# Editing an antibody Fv against ribosomal protein bL21

Target, large ribosomal subunit protein bL21 from Thermosipho africanus: MYAIVESGGKQFRVEPGKVFFTERVVGKGEGEEVKLDKVLMVKTDDGKVLVGKPYLENVEIKGTIVEHGRARKVIVGKFRPRKNYRRIKGHRQWYTAIKVEEIQVK

Starting antibody Fv: VH: QVELVQSGAEVKKPGESLKISCKGSGYISTLPYWGWVRQAPGKGLEWMGIIDLNDGYTRYSPSFQGQVTISADKSISTAYLQWSSLKASDTAMYYCATAFKYRITLRYWGQGTLVTVSS VL: DIALTQPASVSGSPGQSITISCTGTSSDFGDDNDLSWYQQHPGKAPKLMIYDVSLRAWGVSNRFSGSKSGNTASLTISGLQAEDEADYYCSSDDIDLFTTVFGGGTKLTVL

Modelled complex:
Amino acid sequence: MYAIVESGGKQFRVEPGKVFFTERVVGKGEGEEVKLDKVLMVKTDDGKVLVGKPYLENVEIKGTIVEHGRARKVIVGKFRPRKNYRRIKGHRQWYTAIKVEEIQVK
Amino acid sequence: QVELVQSGAEVKKPGESLKISCKGSGYISTLPYWGWVRQAPGKGLEWMGIIDLNDGYTRYSPSFQGQVTISADKSISTAYLQWSSLKASDTAMYYCATAFKYRITLRYWGQGTLVTVSS
Amino acid sequence: DIALTQPASVSGSPGQSITISCTGTSSDFGDDNDLSWYQQHPGKAPKLMIYDVSLRAWGVSNRFSGSKSGNTASLTISGLQAEDEADYYCSSDDIDLFTTVFGGGTKLTVL
């Protein structure tokens, strides 16, 4: 079972028991529950595909915040500092890591 | 309860080889950054190095570069720490720990593997 | 490399507040460095308490708080309890260099 959700104008594939990274969730700390309201699509375990217009209103997705932080600066291409210890100046964007607990179709 | 499980305690002689393991389960098994930390008896924590399971990129502390090998098998969510020739000074507790993809802060820790090297 | 400098020990009575300091270089305390605190009870693995200077990890009491000023990070424990007796380590993580430096550790004794 998985769903496609919209958060911050971006789409994410979410699955129970897995973690995804979205834009900052303000006002909640680690261990607090979040609900994902903008559900575009769900594929159930029995293979049924539910598609929203644009959102499914009969689907409830619960998650738990497991980390807040600042992402690395976006690096064009596959460049990462490895053996050359260099710094890349820039602004790091805030993120929230959410563990998906369950996807309920009502 | 323990989300990282390390291999059992080892008793070895100087000159012997050793490979210890650290296996993750649940969502922790998908975390990219896996580090190794040494703690000699009665001493503090020493960072040994870290591996990115996605591409195999490995970074060692200068003190451990060339002294150990850090490796991983992503298909079974397992990291390894390996010596080709143990010394008595390698006697210590060895922890593995993991981090999410946007930082290397060691968030989830294994129970530790005690390695004893004596003649 | 050079460990971050921590006092070897601190002590306090139940109910008091204590602060553990962690001092490094300007490169250890740059804007891109992730400053963290770990608690370790005897015979147990370290536990992440604070990350990114002041963010509490899951399950950590709000009696624990972190801060930074210049090249010094501070862990403050308010309402000291017997179970807080442990070793405490700070660390500085540099994700761009893919390296970590630990402090030498501080033993906290509760009366």

Binder residues carry the prefix H: (heavy chain) or L: (light chain), and unprefixed residues belong to the target. Numbering is sequential along each chain and follows no antibody scheme.

The site lay mostly on the target's strands. A largely nonpolar patch (V19, F21, V66, A71 and Y95) faced heavy-chain loops CDR-H1 and CDR-H3. Both chains met the acidic E30 and E67, and the light chain also reached H68 and the basic R70 and R92.

All structures and binding changes described here were computed, and none was measured experimentally. Each candidate was built on and compared with the baseline, the best design up to that point.

## Candidate 1

Changing F to E at position H:100 was predicted to diminish binding. In the baseline, this CDR-H3 ring lay against V19, F21, V66 and E67, whereas the candidate could not be placed reliably. Glutamate probably suited neither the three nonpolar neighbours nor the negative charge of E67.

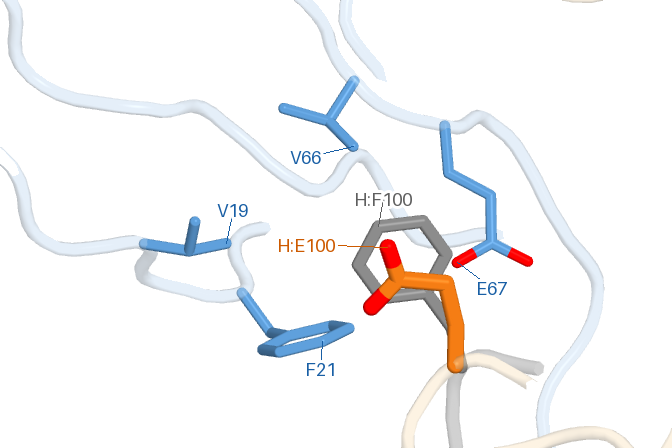
F to E at H:100, with the old side chain in gray, the new one in orange and target V19, F21, V66 and E67 in blue. Each close-up shows one of several predicted models, with close polar atoms joined by dashes; the description keeps to bonds found in a majority of the models.

## Candidate 2

Two edits, Y to V at position H:102 and S to E at position L:27, weakened the modelled interaction. The CDR-H3 tyrosine had rested on F21, A71 and Y95, while the CDR-L1 serine had no consistent partner. No dependable pose emerged. Losing the ring was the likelier cause, although the edits were not separated.

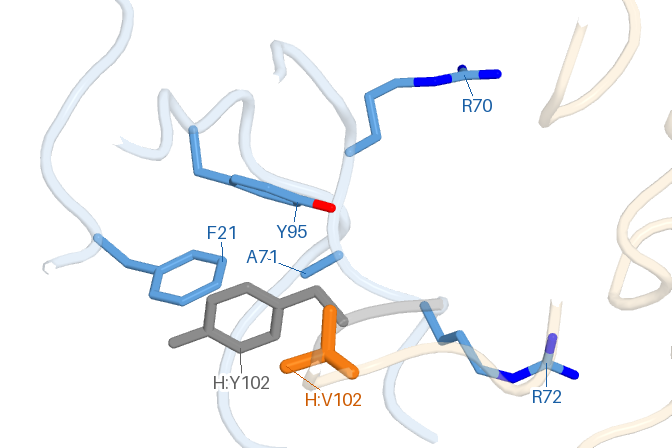
Y to V at H:102, shown with target F21, R70, A71, R72 and Y95.

## Candidate 3

Y to R at position H:27 was predicted to be damaging. This CDR-H1 tyrosine had lain against V19 and K99, and without it the binding geometry was uncertain. Arginine plausibly covered the valine less well while bringing a positive charge near the lysine.

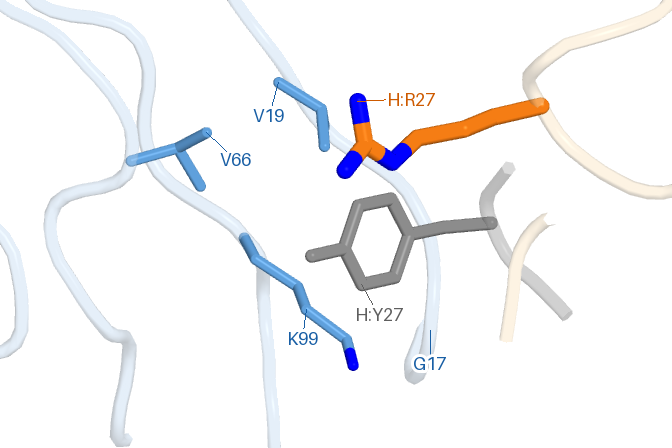
Y to R at H:27, shown with target G17, V19, V66 and K99.

## Candidate 4

With D to Q at position L:52, the modelled interaction got weaker. The aspartate, in CDR-L2, had formed a salt bridge with R70. The candidate gave no trustworthy pose, but neutral glutamine presumably gave up that charge pair without supplying anything in return.

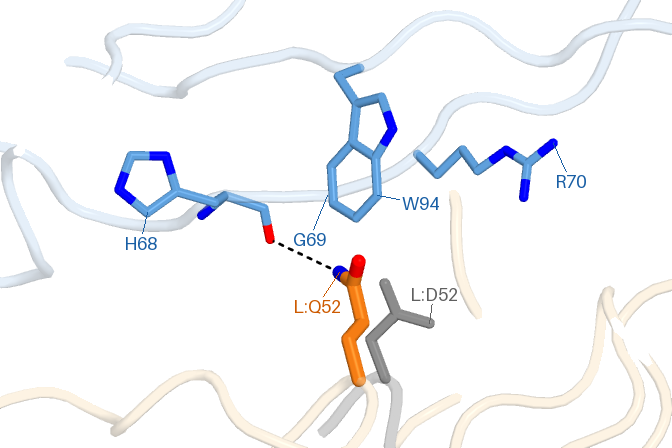
D to Q at L:52, shown with target H68, G69, R70 and W94.

## Candidate 5

Combining F to G at position H:100 with W to Y at position L:58 was predicted to diminish binding. Glycine removed the ring that had met V19, F21, V66 and E67. In CDR-L2, L:W58 had covered E30 and G31 and hydrogen-bonded to E30 through its backbone. With two edits and no reliable pose, the loss could not be apportioned.

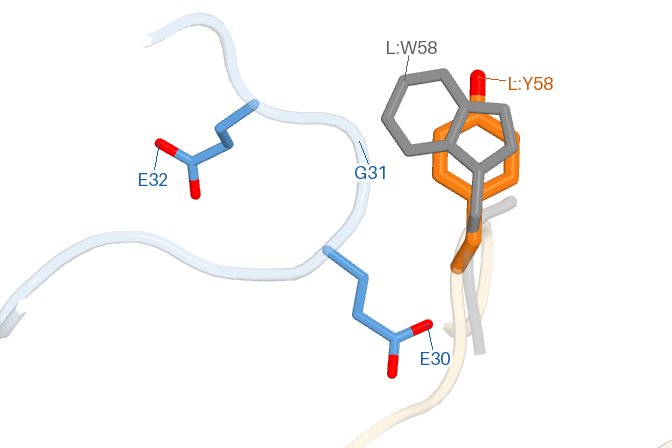
W to Y at L:58, shown with target E30, G31 and E32.

## Candidate 6

On its own, F to G at position H:100 was predicted to be damaging, and the Fv's placement was again unclear. This edit was thus enough to cause a loss, leaving the effect of L:Y58 unknown. Since glutamate and glycine both fared poorly, the missing nonpolar bulk probably mattered, beyond any charge repulsion.

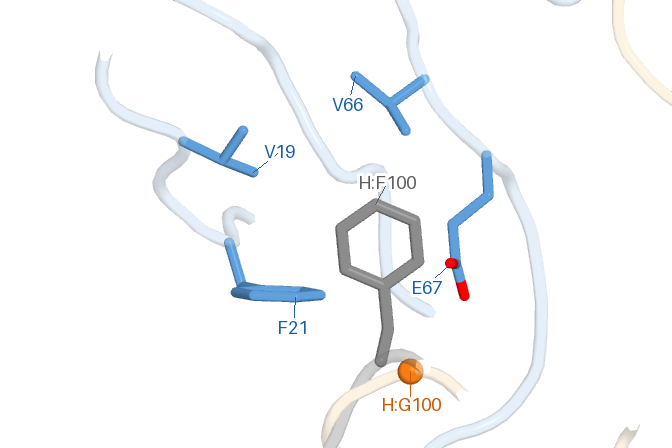
F to G at H:100, shown with target V19, F21, V66 and E67.

## Candidate 7

D to N at position H:55 was predicted to be tolerated, with binding about unchanged. The CDR-H2 aspartate had only grazed R80, and in a shifted pose the asparagine only grazed V76 and G77. H:R103 also ceased to sit near the like-charged R92. One marginal contact had apparently replaced another, and the edit was not kept.

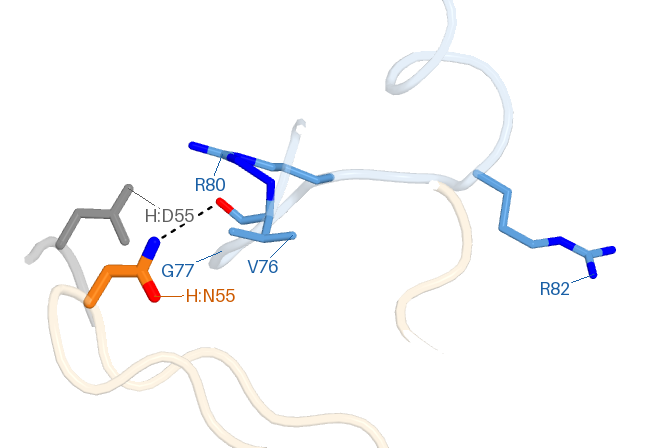
D to N at H:55, shown with target V76, G77, R80 and R82.

## Candidate 8

The edit L to N at position L:55 weakened the modelled interaction. This CDR-L2 leucine had leaned on H68, and no convincing pose was found for its replacement. Asparagine is similar in size but polar, which suggested that the position needed a nonpolar surface.

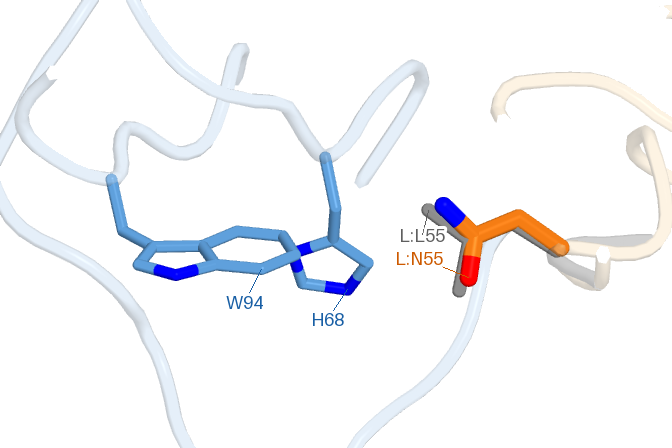
L to N at L:55, overlaid on the baseline pose, with target H68 and W94.

## Candidate 9

Together, Y to R at position H:27 and Y to Q at position L:51 were predicted to diminish binding. Though a framework residue, L:Y51 had touched E30 and E67 and made hydrogen bonds to E30 and the backbone of H68. The new contacts could not be established. Because the H:27 edit had already been unfavorable alone, this result did not reveal the cost of changing L:51.

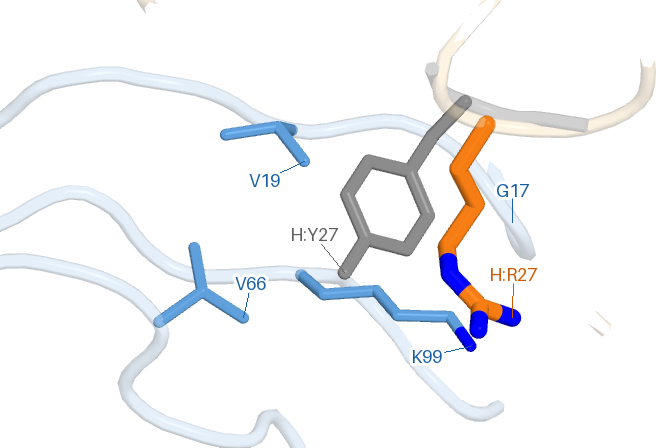
Y to R at H:27, overlaid on the baseline pose, with target G17, V19, V66 and K99.

## Candidate 10

Y to Q at position H:33 left predicted binding about the same. The CDR-H1 tyrosine had made no persistent contact with the target, which may explain the indifference. The candidate's own pose was uncertain, however, and the baseline was retained.

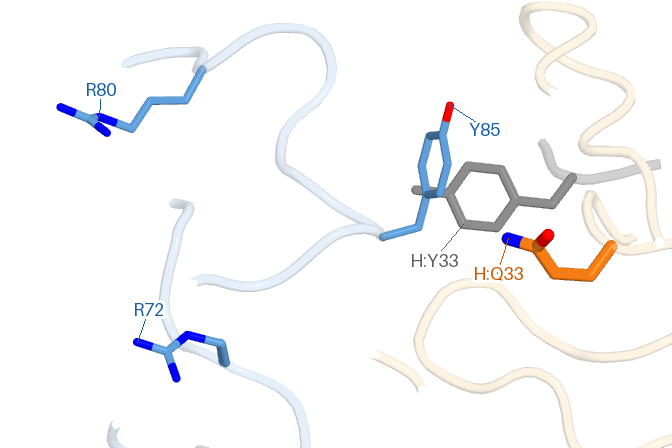
Y to Q at H:33, shown with target R72, R80 and Y85.

## Candidate 11

Pairing Y to T at position H:102 with D to V at position L:96 was predicted to be damaging. The tyrosine had spanned F21, A71 and Y95, whereas the CDR-L3 aspartate had merely brushed R86. Threonine, like valine earlier, was probably too short to stand in for the ring, but neither a clear pose nor a single-edit comparison confirmed this.

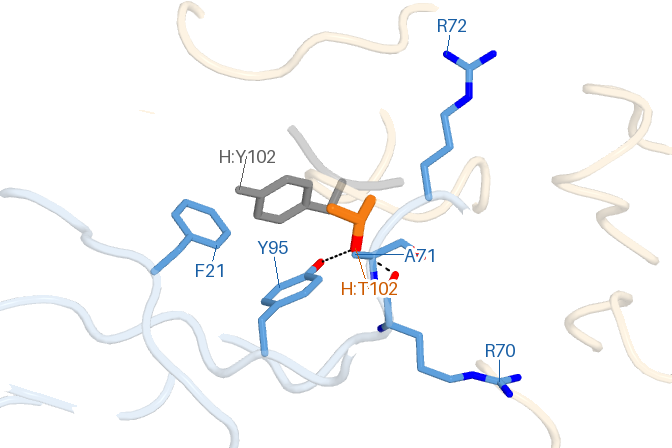
Y to T at H:102, shown with target F21, R70, A71, R72 and Y95.

## Candidate 12

After R to H at position H:107, the modelled interaction got weaker. This CDR-H3 arginine had formed salt bridges with both E30 and E67. The candidate could not be positioned with confidence, but histidine, being shorter and mostly neutral, was unlikely to preserve either bridge.

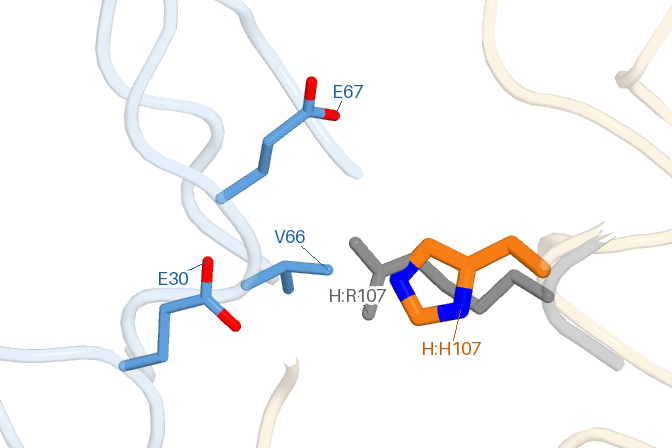
R to H at H:107, shown with target E30, V66 and E67.

## Candidate 13

D to I at position L:52 was predicted to boost binding, and this candidate became the baseline. The salt bridge to R70 gave way to packing against G69, the pose shifted, and L:L55 gained contact with W94.

Glutamine had removed the same charge with the opposite result. A reasonable inference was that the salt bridge could be spared if a nonpolar side chain paid for it. Glycine leaves its backbone exposed, so G69 may have offered isoleucine a close-fitting surface.

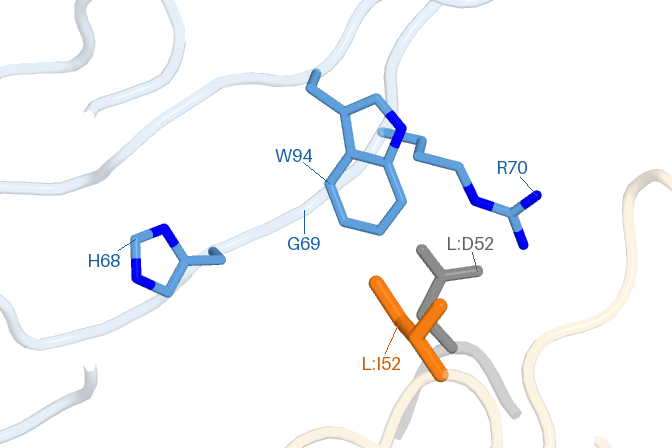
D to I at L:52, shown with target H68, G69, R70 and W94.

## Candidate 14

Y to N at position H:102, together with R to D at position H:107, was predicted to diminish binding sharply. In the new baseline, H:Y102 had touched F21, A71, I75, F79 and Y95, while H:R107 had bridged E30 and E67 and hydrogen-bonded to the V66 backbone. No credible pose remained. Removing the ring and setting an acid beside two glutamates could each have contributed.

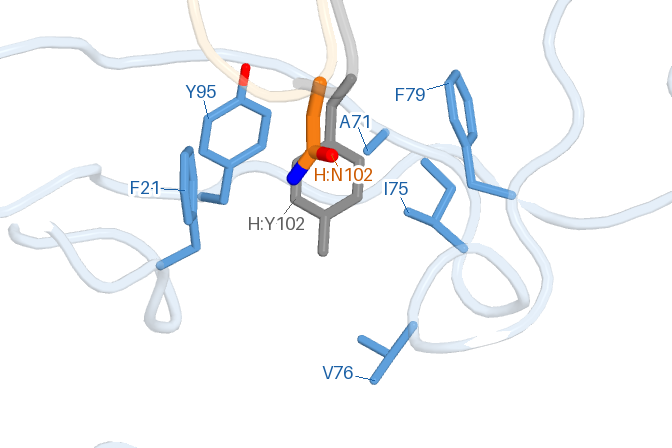
Y to N at H:102, overlaid on the baseline pose, with target F21, A71, I75, V76, F79 and Y95.

## Candidate 15

With R to S at position H:103, the modelled interaction got much stronger, and the edit was carried forward. The CDR-H3 arginine had pressed against Y95, whereas serine only skimmed E67 and Y95. Elsewhere, H:T30 gained contact with V19 and F21, and the backbone hydrogen bond from L:D31 moved from R92 to R70. H:F100 lost V19, and H:R107 lost its salt bridge to E67.

Serine's own contacts did not explain so large a gain. Removing a bulky, charged side chain may have let the surrounding loops settle more favorably.

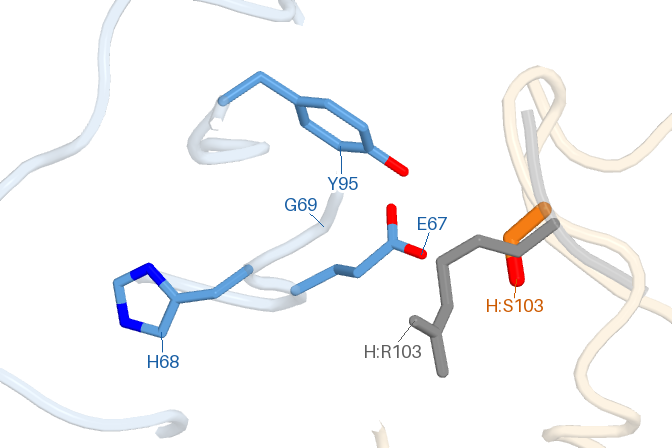
R to S at H:103, shown with target E67, H68, G69 and Y95.

## Candidate 16

S to E at position H:29 was predicted to be tolerated but brought no advantage, so it was not kept. The CDR-H1 serine had lacked a stable partner, and glutamate only just reached K18. Opposite charges in such glancing contact probably contributed little.

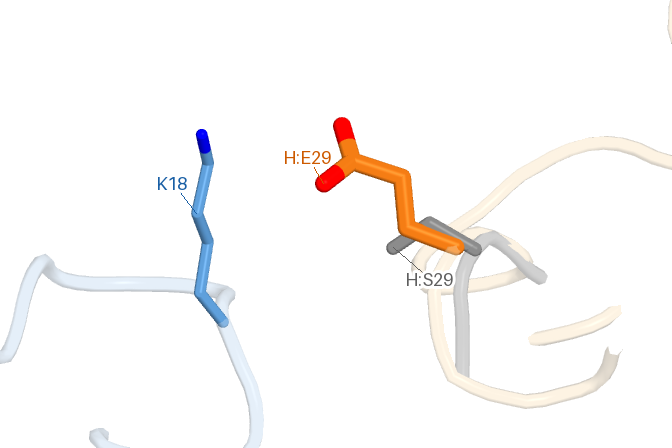
S to E at H:29, shown with target K18.

## Candidate 17

Two CDR-H1 edits, T to V at position H:30 and Y to H at position H:33, were jointly predicted to be advantageous, and both entered the baseline. Valine kept threonine's contacts with V19 and F21, while histidine lost tyrosine's faint contact with F79. Exchanging a hydroxyl for a methyl group plausibly suited the nonpolar patch, but neither edit was tested alone, so the gain belonged to the pair.

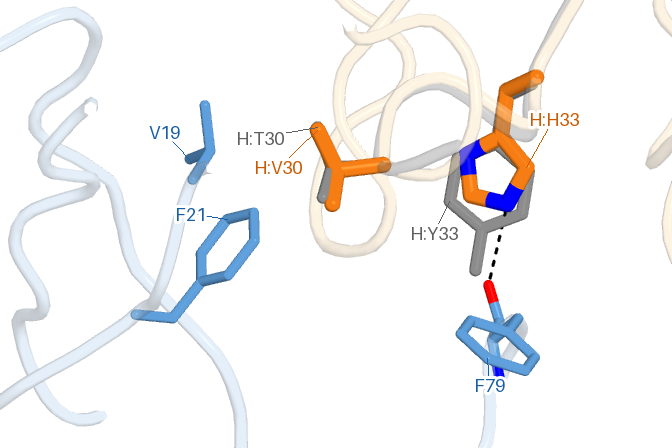
T to V at H:30 and Y to H at H:33, shown with target V19, F21 and F79.

## Candidate 18

Y to R at position H:102 was predicted to be severely damaging. Arginine still met F21 and Y95 but lost A71, and the pose shifted. L:D32 lost its salt bridge to R72 and its backbone hydrogen bond to R92. The L:D31 backbone switched from R70 back to R92, and the L:D96 backbone gained a bond to R72. This single edit suggested that the ring helped to orient the whole Fv in a way a flexible side chain could not.

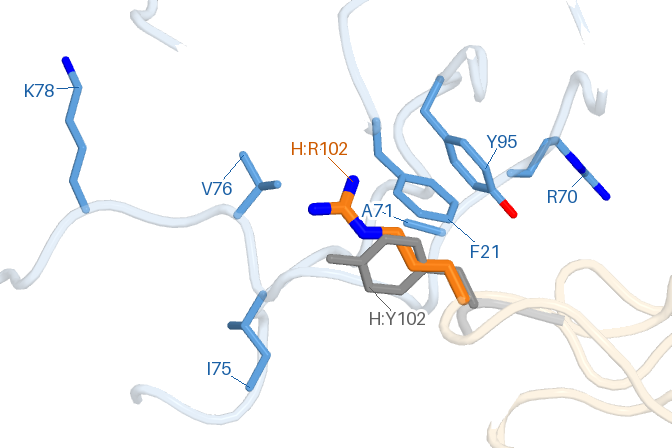
Y to R at H:102, shown with target F21, R70, A71, I75, V76, K78 and Y95.

## The resulting design

Candidate 17 was the best overall: VH: QVELVQSGAEVKKPGESLKISCKGSGYISVLPHWGWVRQAPGKGLEWMGIIDLNDGYTRYSPSFQGQVTISADKSISTAYLQWSSLKASDTAMYYCATAFKYSITLRYWGQGTLVTVSS VL: DIALTQPASVSGSPGQSITISCTGTSSDFGDDNDLSWYQQHPGKAPKLMIYIVSLRAWGVSNRFSGSKSGNTASLTISGLQAEDEADYYCSSDDIDLFTTVFGGGTKLTVL

It carried D to I at L:52, R to S at H:103, T to V at H:30 and Y to H at H:33. Its interface was modelled with confidence, and its predicted binding was far stronger than that of the starting Fv.

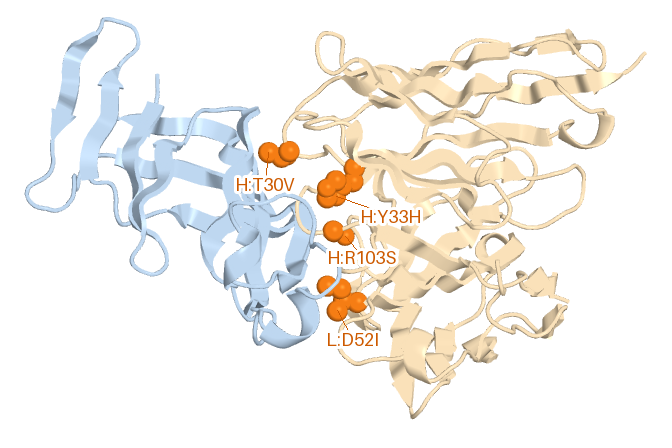
The final complex, with the target in pale blue, the binder in pale orange and side chains that differ from the start as orange spheres.

## What the target wanted from a binder

The predictions favored aromatic rings at H:27, H:100 and H:102, covering the patch formed by V19, F21, V66, A71 and Y95. Valine at H:30 joined that cluster, with a benefit seen in combination with histidine at H:33. At H:103, small serine was strongly preferred to arginine. On the light chain, the predictions favored aliphatic side chains at L:52 and L:55, near G69 and W94.

Polar contacts completed the modelled interface. Arginine was preferred at H:107, facing E30 and E67. L:Y51 and L:W58 also held E30, and L:D32, L:D34 and L:D96 paired with the basic group of R70, R72, K89 and R92, although none of these five binder residues was edited alone.

The predictions argued against replacing the three heavy-chain rings with small or charged residues, putting polar amides at L:52 or L:55, or removing the positive charge at H:107. Single polar swaps at barely engaged positions made little predicted difference.